# An antibody Fv against a DUF2019 protein from Afipia

An asparagine on a helix of the target, a DUF2019 domain-containing protein from Afipia, hydrogen-bonds to the backbone of the starting antibody's CDR-H3 loop. Nearby, CDR-H2 covers a methionine. All structures and binding changes here are computed predictions, unconfirmed by measurement.

Target: MSRRIELETASVEDLVALFADIAVKQNAALENIRSSEYNRLYGEMEEVAAQLKSREGDQRRALLPLYTHPNPTVRFKAAIATLALAPREARDVLQLIKDRKEYPIAMNASQMLRAVDEGRYIPT

Starting Fv: VH: EVQLVESGGGLVQPGGSLRLSCAASGFDLSYDLMHWVRQAPGKGLEWVASIFADLDITYYADSVKGRFTISADTSKNTAYLQMNSLRAEDTAVYYCARSTFPPEGFYGRGFDYWGQGTLVTVSS VL: DIQMTQSPSSLSASVGDRVTITCRASQSIGDELAWYQQKPGKAPKLLIYSASTLQSGVPSRFSGSRSGTDFTLTISSLQPEDFATYYCQQNIIVLGTYTFGQGTKVEIK

Folding the sequences together gives this model.
Amino acid sequence: MSRRIELETASVEDLVALFADIAVKQNAALENIRSSEYNRLYGEMEEVAAQLKSREGDQRRALLPLYTHPNPTVRFKAAIATLALAPREARDVLQLIKDRKEYPIAMNASQMLRAVDEGRYIPT
Amino acid sequence: EVQLVESGGGLVQPGGSLRLSCAASGFDLSYDLMHWVRQAPGKGLEWVASIFADLDITYYADSVKGRFTISADTSKNTAYLQMNSLRAEDTAVYYCARSTFPPEGFYGRGFDYWGQGTLVTVSS
Amino acid sequence: DIQMTQSPSSLSASVGDRVTITCRASQSIGDELAWYQQKPGKAPKLLIYSASTLQSGVPSRFSGSRSGTDFTLTISSLQPEDFATYYCQQNIIVLGTYTFGQGTKVEIK
Repeated sequence: MSRRIELETASVEDLVALFADIAVKQNAALENIRSSEYNRLYGEMEEVAAQLKSREGDQRRALLPLYTHPNPTVRFKAAIATLALAPREARDVLQLIKDRKEYPIAMNASQMLRAVDEGRYIPT
Repeated sequence: EVQLVESGGGLVQPGGSLRLSCAASGFDLSYDLMHWVRQAPGKGLEWVASIFADLDITYYADSVKGRFTISADTSKNTAYLQMNSLRAEDTAVYYCARSTFPPEGFYGRGFDYWGQGTLVTVSS
Repeated sequence: DIQMTQSPSSLSASVGDRVTITCRASQSIGDELAWYQQKPGKAPKLLIYSASTLQSGVPSRFSGSRSGTDFTLTISSLQPEDFATYYCQQNIIVLGTYTFGQGTKVEIK
């Protein structure tokens, strides 16, 4: 059984839980200076987000409660995934990560805010 | 067009100080990583220091920690290397360089732009 | 710290030769490795990043590959302008240090 088939049958609640679990693992990879593991998990995160996006009504909206998660990587990833749906709220999450200097993910927040402001990144 | 121009090199006695400048054009240095790399005559490349200016995050090689300070003036789009307590082994061509990374990942893209270097000679 | 061990230190080759340079990381760095070319009196020039991605404007005769912690730069058919010194570099952003190998000088045979 391929993982794509498993994602296609998972509930929205299960996809949100998986999204958060992947982001927690990404944060652990950052803390242990394991960039290759972080980058591999990035691909897994993109598959989960794409599955949520494909669901009726764009079920990435179910990620919004993760904006207050204690893990900054979870908050960052949820914000990125929902920039098109909740642009103001997602930007506020990114800005807060940046303002708190939640290193190292704060550098990505800084870059994303700049890219959106300059029109180099168009959320979809 | 991205350009980096170093200045401030010269002859200095051991124990002396110099300040190097790296003037950037074609991009806003605040949102990329800026680096100093040195090369002693006939030797290989040695990374010295880095800054992510938007968050004032700095890193130093052990060989210069406590003696060198990297900084940036974002209003002038310029990075600096303040070198104190200079030693003969600090004699090198000093390059500034830039690297980028995508906002949504930690994929290092190498040092894609370099200046032409400025020579620092520490000699009695 | 991550150490980058580059080999050989130098090699002699003729135009048209296939040239292979290796770099070994002291621990896993994934694909976070870059290759640079440097000619005398010039700044280094980025050739490859992320182990195998060719930088824009770099000729396709250059390629990079990874097997575990071993990285290889290959020049499929050496040209006169390729006689230079080559450096590998670990480029892990979250580490905050950027270690170069000691370099490999490619000389005319």

Numbering is sequential along each chain. Antibody residues are marked heavy or light, and unmarked residues are the target's. The baseline is the best design so far.

## Y to F at heavy position 107

Heavy Y107, in CDR-H3, rests against N39. The phenylalanine variant should bind more tightly than the starting Fv, and it becomes the baseline. The ring now meets S35 and Y38, and the heavy E104 backbone bonds to Y38. Shedding the hydroxyl may let the loop settle better.

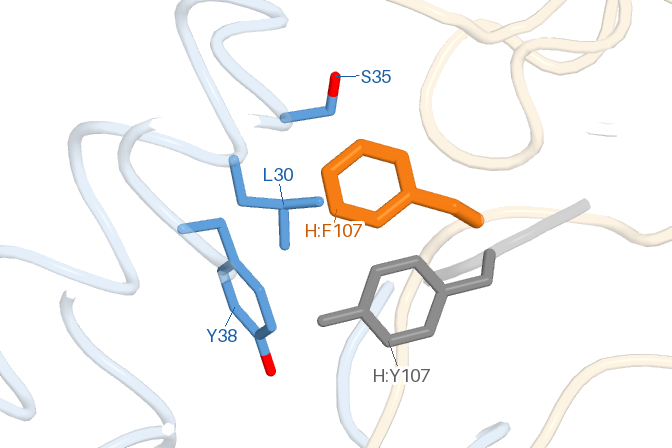
Y to F at heavy position 107 near L30, S35 and Y38, with the old binder overlaid on the new pose (old side chain gray, new orange, target blue). These views use one predicted model apiece and draw its polar contacts as dashes; the text follows the consensus of the predictions, so the two can differ.

## E to K at heavy position 104

Heavy E104 hydrogen-bonds to Y42 and touches M112, close to the like-charged E46. Lysine leaves the predicted hold looser than the baseline's. It trades the Y42 bond for one to Y121, and relieving the charge repulsion apparently does not compensate.

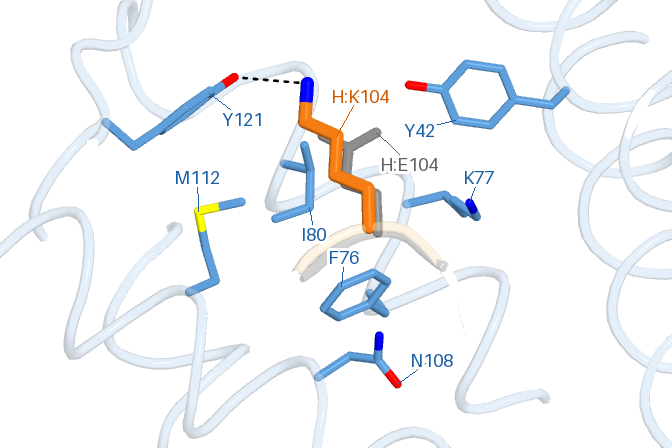
E to K at heavy position 104, near Y42, M112 and Y121.

## G to V at heavy position 105, G to L at light position 30

The heavy G105 backbone bonds to N108, while light G30 grazes I33. Predicted affinity falls far below the baseline. Valine reaches Y42 and leucine meets R34 and S36, but hydrogen bonds from heavy P102 to N108 and heavy E104 to Y42 disappear. Neither substitution can be blamed alone.

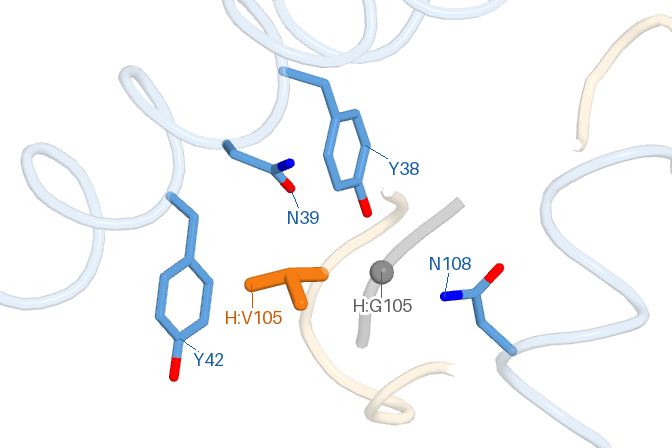
G to V at heavy position 105, near Y42 and N108.

## F to M at heavy position 106

Heavy F106 lies among L30, Y38, I105 and N108. The methionine variant should bind about as well as the baseline, which stays. Methionine keeps those partners and adds P104, suggesting that a flexible nonpolar chain can replace the ring.

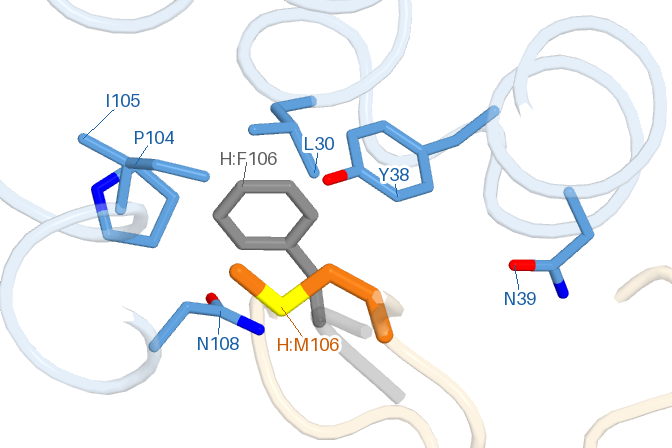
F to M at heavy position 106, near L30, Y38 and I105.

## L to Y at heavy position 55

Heavy L55, in CDR-H2, nestles against K98, A106 and M107, its backbone bonded to K101. Tyrosine leaves the modelled hold much looser than the baseline's. The M107 contact and K101 bond vanish, perhaps because the long, flat ring fits poorly.

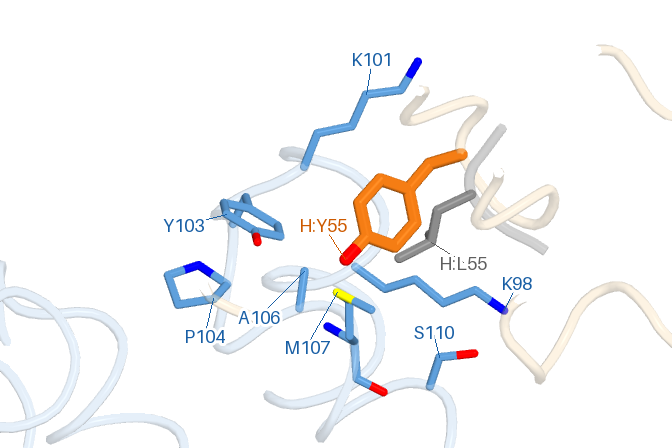
L to Y at heavy position 55, near K98, A106 and M107.

## D to Y at heavy position 54

Heavy D54 forms a salt bridge with K98 and a hydrogen bond with S110. With tyrosine, computed affinity drops sharply from the baseline. The new residue touches both and hydrogen-bonds to K98, but a neutral hydroxyl is probably a poor replacement for the paired charge.

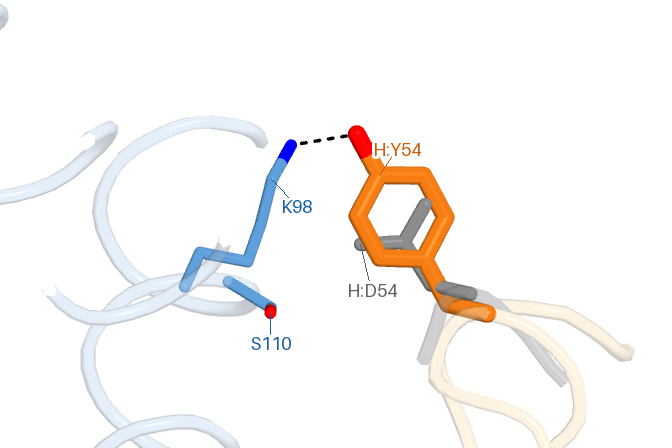
D to Y at heavy position 54, near K98 and S110.

## L to Q at heavy position 55

This design replaces the leucine lying against K98, A106 and M107. The glutamine variant should bind less tightly than the baseline. Only the K98 contact survives, and a polar amide likely suits the nonpolar patch poorly.

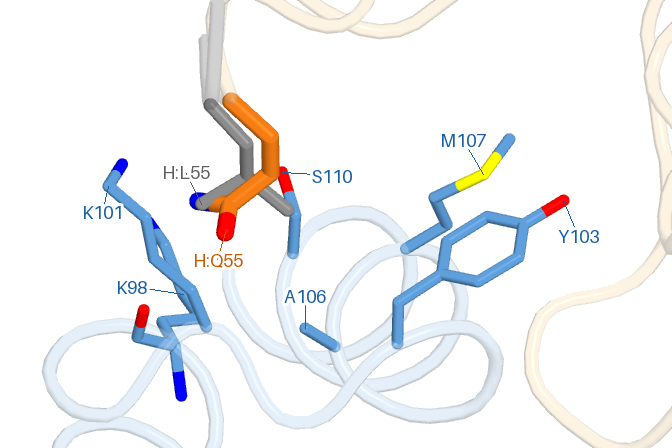
L to Q at heavy position 55, near K98, A106 and M107.

## E to G at heavy position 104, F to G at heavy position 106

The glutamate contacts Y42 and M112, and the phenylalanine L30, Y38, I105 and N108. Two glycines leave the predicted hold far looser than the baseline's. They offer only backbone bonds, to K77 and Y38, while heavy P103 and heavy G105 lose theirs to N108. Lost packing and added flexibility may both contribute.

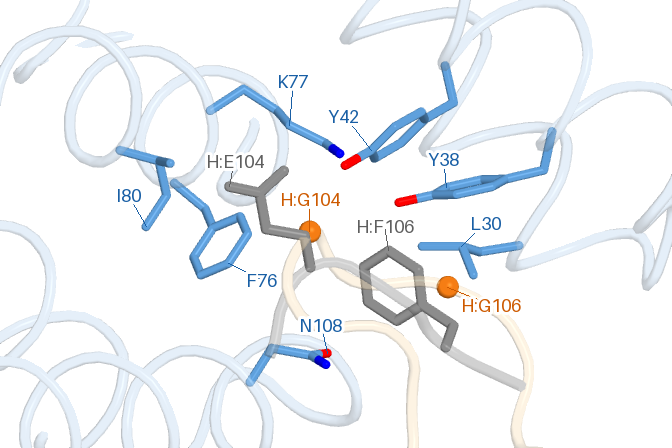
E to G and F to G at heavy positions 104 and 106, near Y38, K77 and N108.

## E to A at heavy position 104

Here the glutamate beside Y42 and M112 changes alone. Expected affinity decreases relative to the baseline. Alanine bonds through its backbone to Y38 and K77, but the side-chain contacts go, as does the heavy P102 bond to N108. Glutamate may steady this version of the loop.

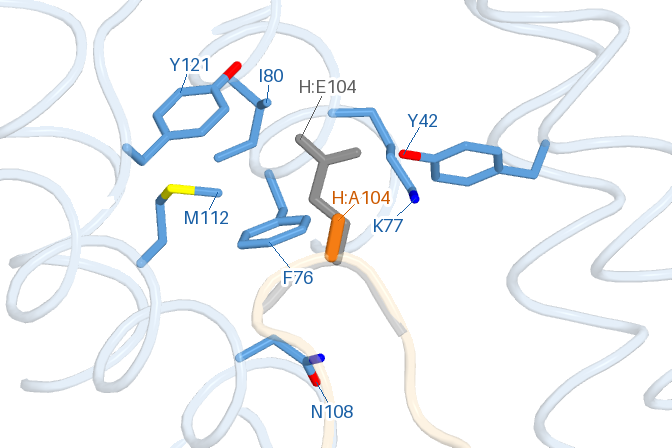
E to A at heavy position 104, near Y42, K77 and M112.

## P to Q at heavy position 102, F to L at heavy position 106

The proline backbone bonds to N108, and the phenylalanine's partners include Y38 and I105. This variant should bind less tightly than the baseline. Glutamine keeps the bond, while leucine exchanges Y38 and I105 for P104 and M107. Either shifted packing or lost rigidity could be responsible.

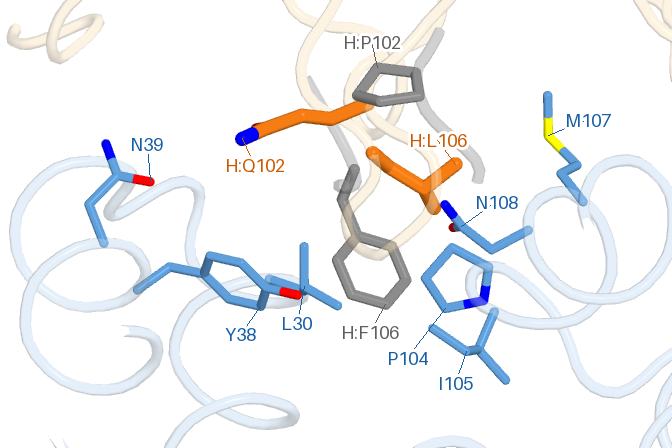
P to Q and F to L at heavy positions 102 and 106, near Y38, M107 and N108.

## G to Y at heavy position 105, F to P at heavy position 106

The glycine bonds to N108, beside the phenylalanine covering L30, Y38 and I105. Together, the substitutions leave the predicted hold tighter, making this design the baseline. Tyrosine lies against Y38 and N39, proline retains L30 and Y38, and heavy E104 gains a bond to Y121. Proline may stiffen the loop and present the ring, though neither effect is isolated.

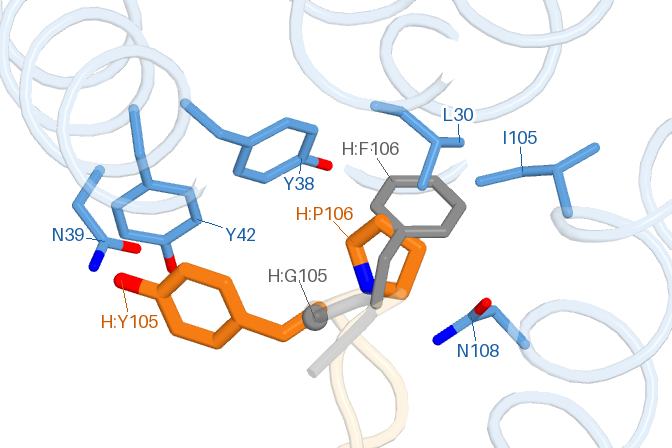
G to Y and F to P at heavy positions 105 and 106, near L30, Y38 and N39.

## Y to K at heavy position 105

Heavy Y105 leans on Y38 and N39. With lysine, predicted affinity roughly matches the baseline, which is retained. Lysine touches Y38 and Y42 and bonds to N39 and, through its backbone, N108, possibly offsetting contacts that heavy E104 loses.

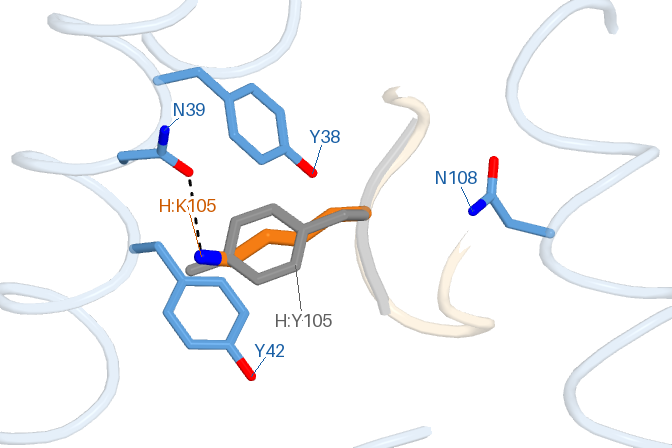
Y to K at heavy position 105, near Y38, N39 and Y42.

## Y to F at heavy position 31, P to R at heavy position 106

Heavy Y31, in CDR-H1, contacts Q111 and R114, while heavy P106 covers L30 and Y38. This variant should bind less tightly than the baseline. Phenylalanine preserves the tyrosine's contacts, but arginine abandons the proline's partners for Y42, making it the likelier, though unproven, cause.

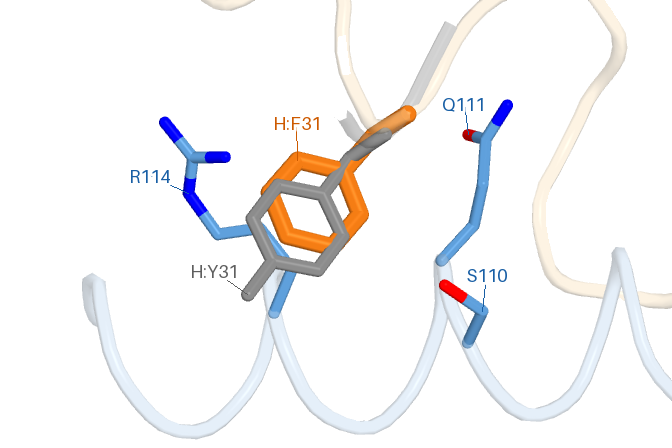
Y to F at heavy position 31, near Q111 and R114.

## I to Y at heavy position 57

Heavy I57, in CDR-H2, touches Y103. Tyrosine leaves the modelled hold tighter and joins the baseline. It spans K101, Y103 and M107 and hydrogen-bonds to the K101 backbone, while light V94 gains a backbone bond to Y103. Greater reach and a polar tip plausibly explain the gain.

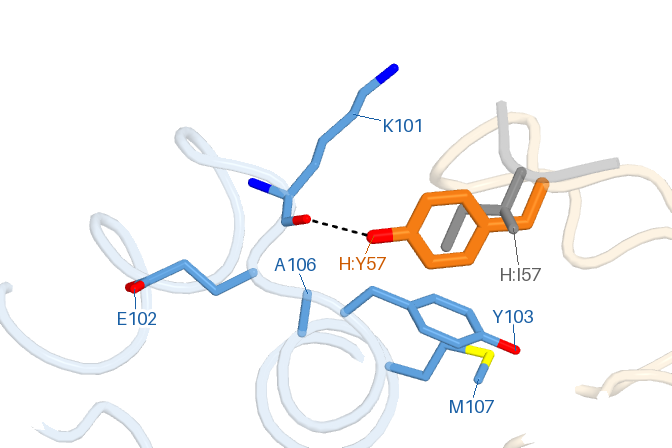
I to Y at heavy position 57, near K101, Y103 and M107.

## D to Y at heavy position 32

Heavy D32, in CDR-H1, only brushes Q111. Computed affinity with tyrosine is about level with the baseline, which stands. The ring finds no lasting partner, so this position seems peripheral.

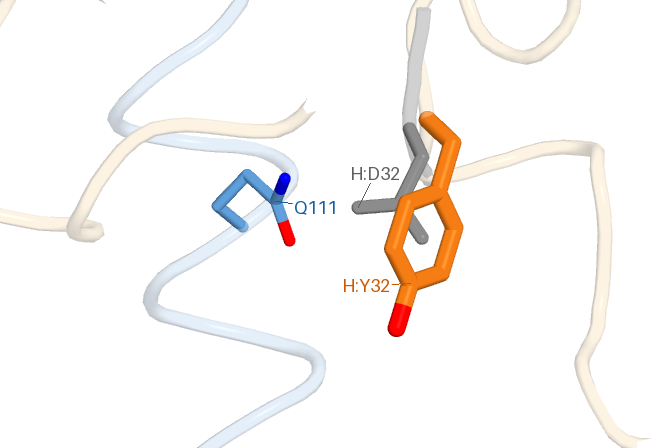
D to Y at heavy position 32, near Q111.

## E to G at heavy position 104

Heavy E104 now bonds to Y42, Y121 and K77 and touches I80 and M112. The glycine variant should bind about as well as the baseline, and it is not carried forward. Glycine makes only glancing contacts, and heavy P102 and heavy P103 lose their N108 bonds. The contacts do not explain this tolerance.

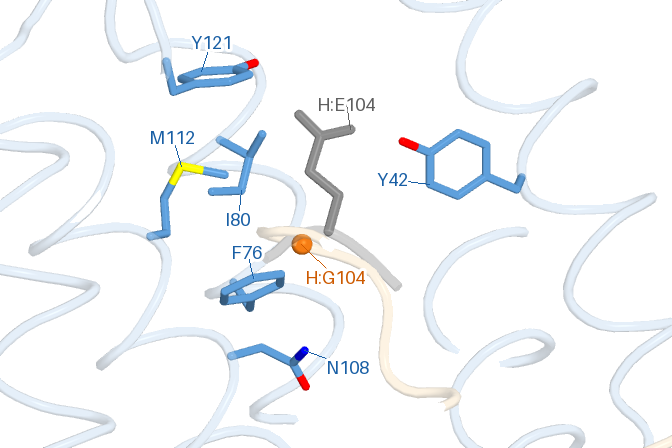
E to G at heavy position 104, near Y42, M112 and Y121.

## L to R at heavy position 55

Heavy L55 still sits against K98, A106 and M107. Arginine leaves the predicted hold far looser than the baseline's. It makes no stable contact, and heavy Y57 and heavy Y59 lose hydrogen bonds, although heavy D56 gains a salt bridge with K101. A long cation probably fits badly on this nonpolar patch flanked by lysines.

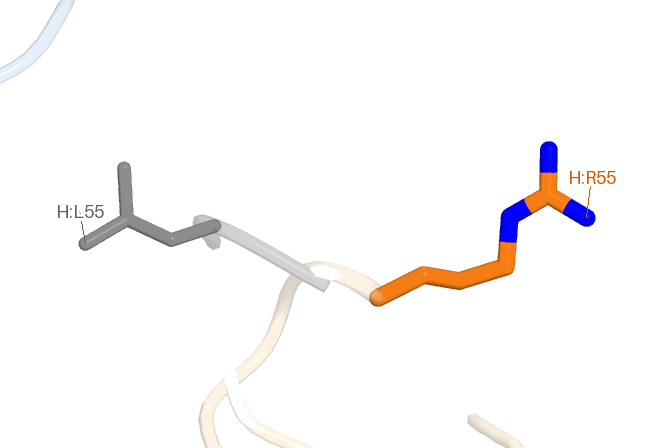
L to R at heavy position 55, with the old binder overlaid on the new pose and no target residue close enough to draw.

## What the target wants from a binder

The best design: VH: EVQLVESGGGLVQPGGSLRLSCAASGFDLSYDLMHWVRQAPGKGLEWVASIFADLDYTYYADSVKGRFTISADTSKNTAYLQMNSLRAEDTAVYYCARSTFPPEYPFGRGFDYWGQGTLVTVSS VL: DIQMTQSPSSLSASVGDRVTITCRASQSIGDELAWYQQKPGKAPKLLIYSASTLQSGVPSRFSGSRSGTDFTLTISSLQPEDFATYYCQQNIIVLGTYTFGQGTKVEIK

It carries four heavy-chain substitutions: I to Y at position 57, G to Y at 105, F to P at 106 and Y to F at 107. It is predicted to bind far more tightly than the start, with a confidently modelled interface.

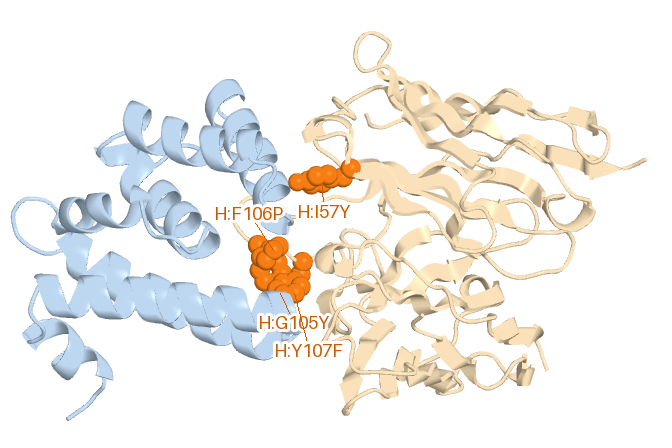
The final complex, with the target pale blue, the binder pale orange and substituted side chains as orange spheres.

In CDR-H2, the predictions favor an acid at heavy 54 facing K98, leucine at heavy 55 against A106 and M107, and tyrosine at heavy 57 reaching K101 and Y103.

In CDR-H3, they favor a backbone bonded to N108 and nonpolar cover for L30 and Y38, supplied by heavy F107 and by heavy P106 paired with heavy Y105. Lysine serves about equally at heavy 105 in that loop. Glutamate at heavy 104 is preferred to lysine or alanine in the earlier loop, yet appears dispensable in the final design.

The predictions argue most strongly against tyrosine at heavy 54 and against tyrosine or arginine at heavy 55, where glutamine also costs. Two pairings fare very poorly as well: glycines at heavy 104 and 106, and valine at heavy 105 with leucine at light 30.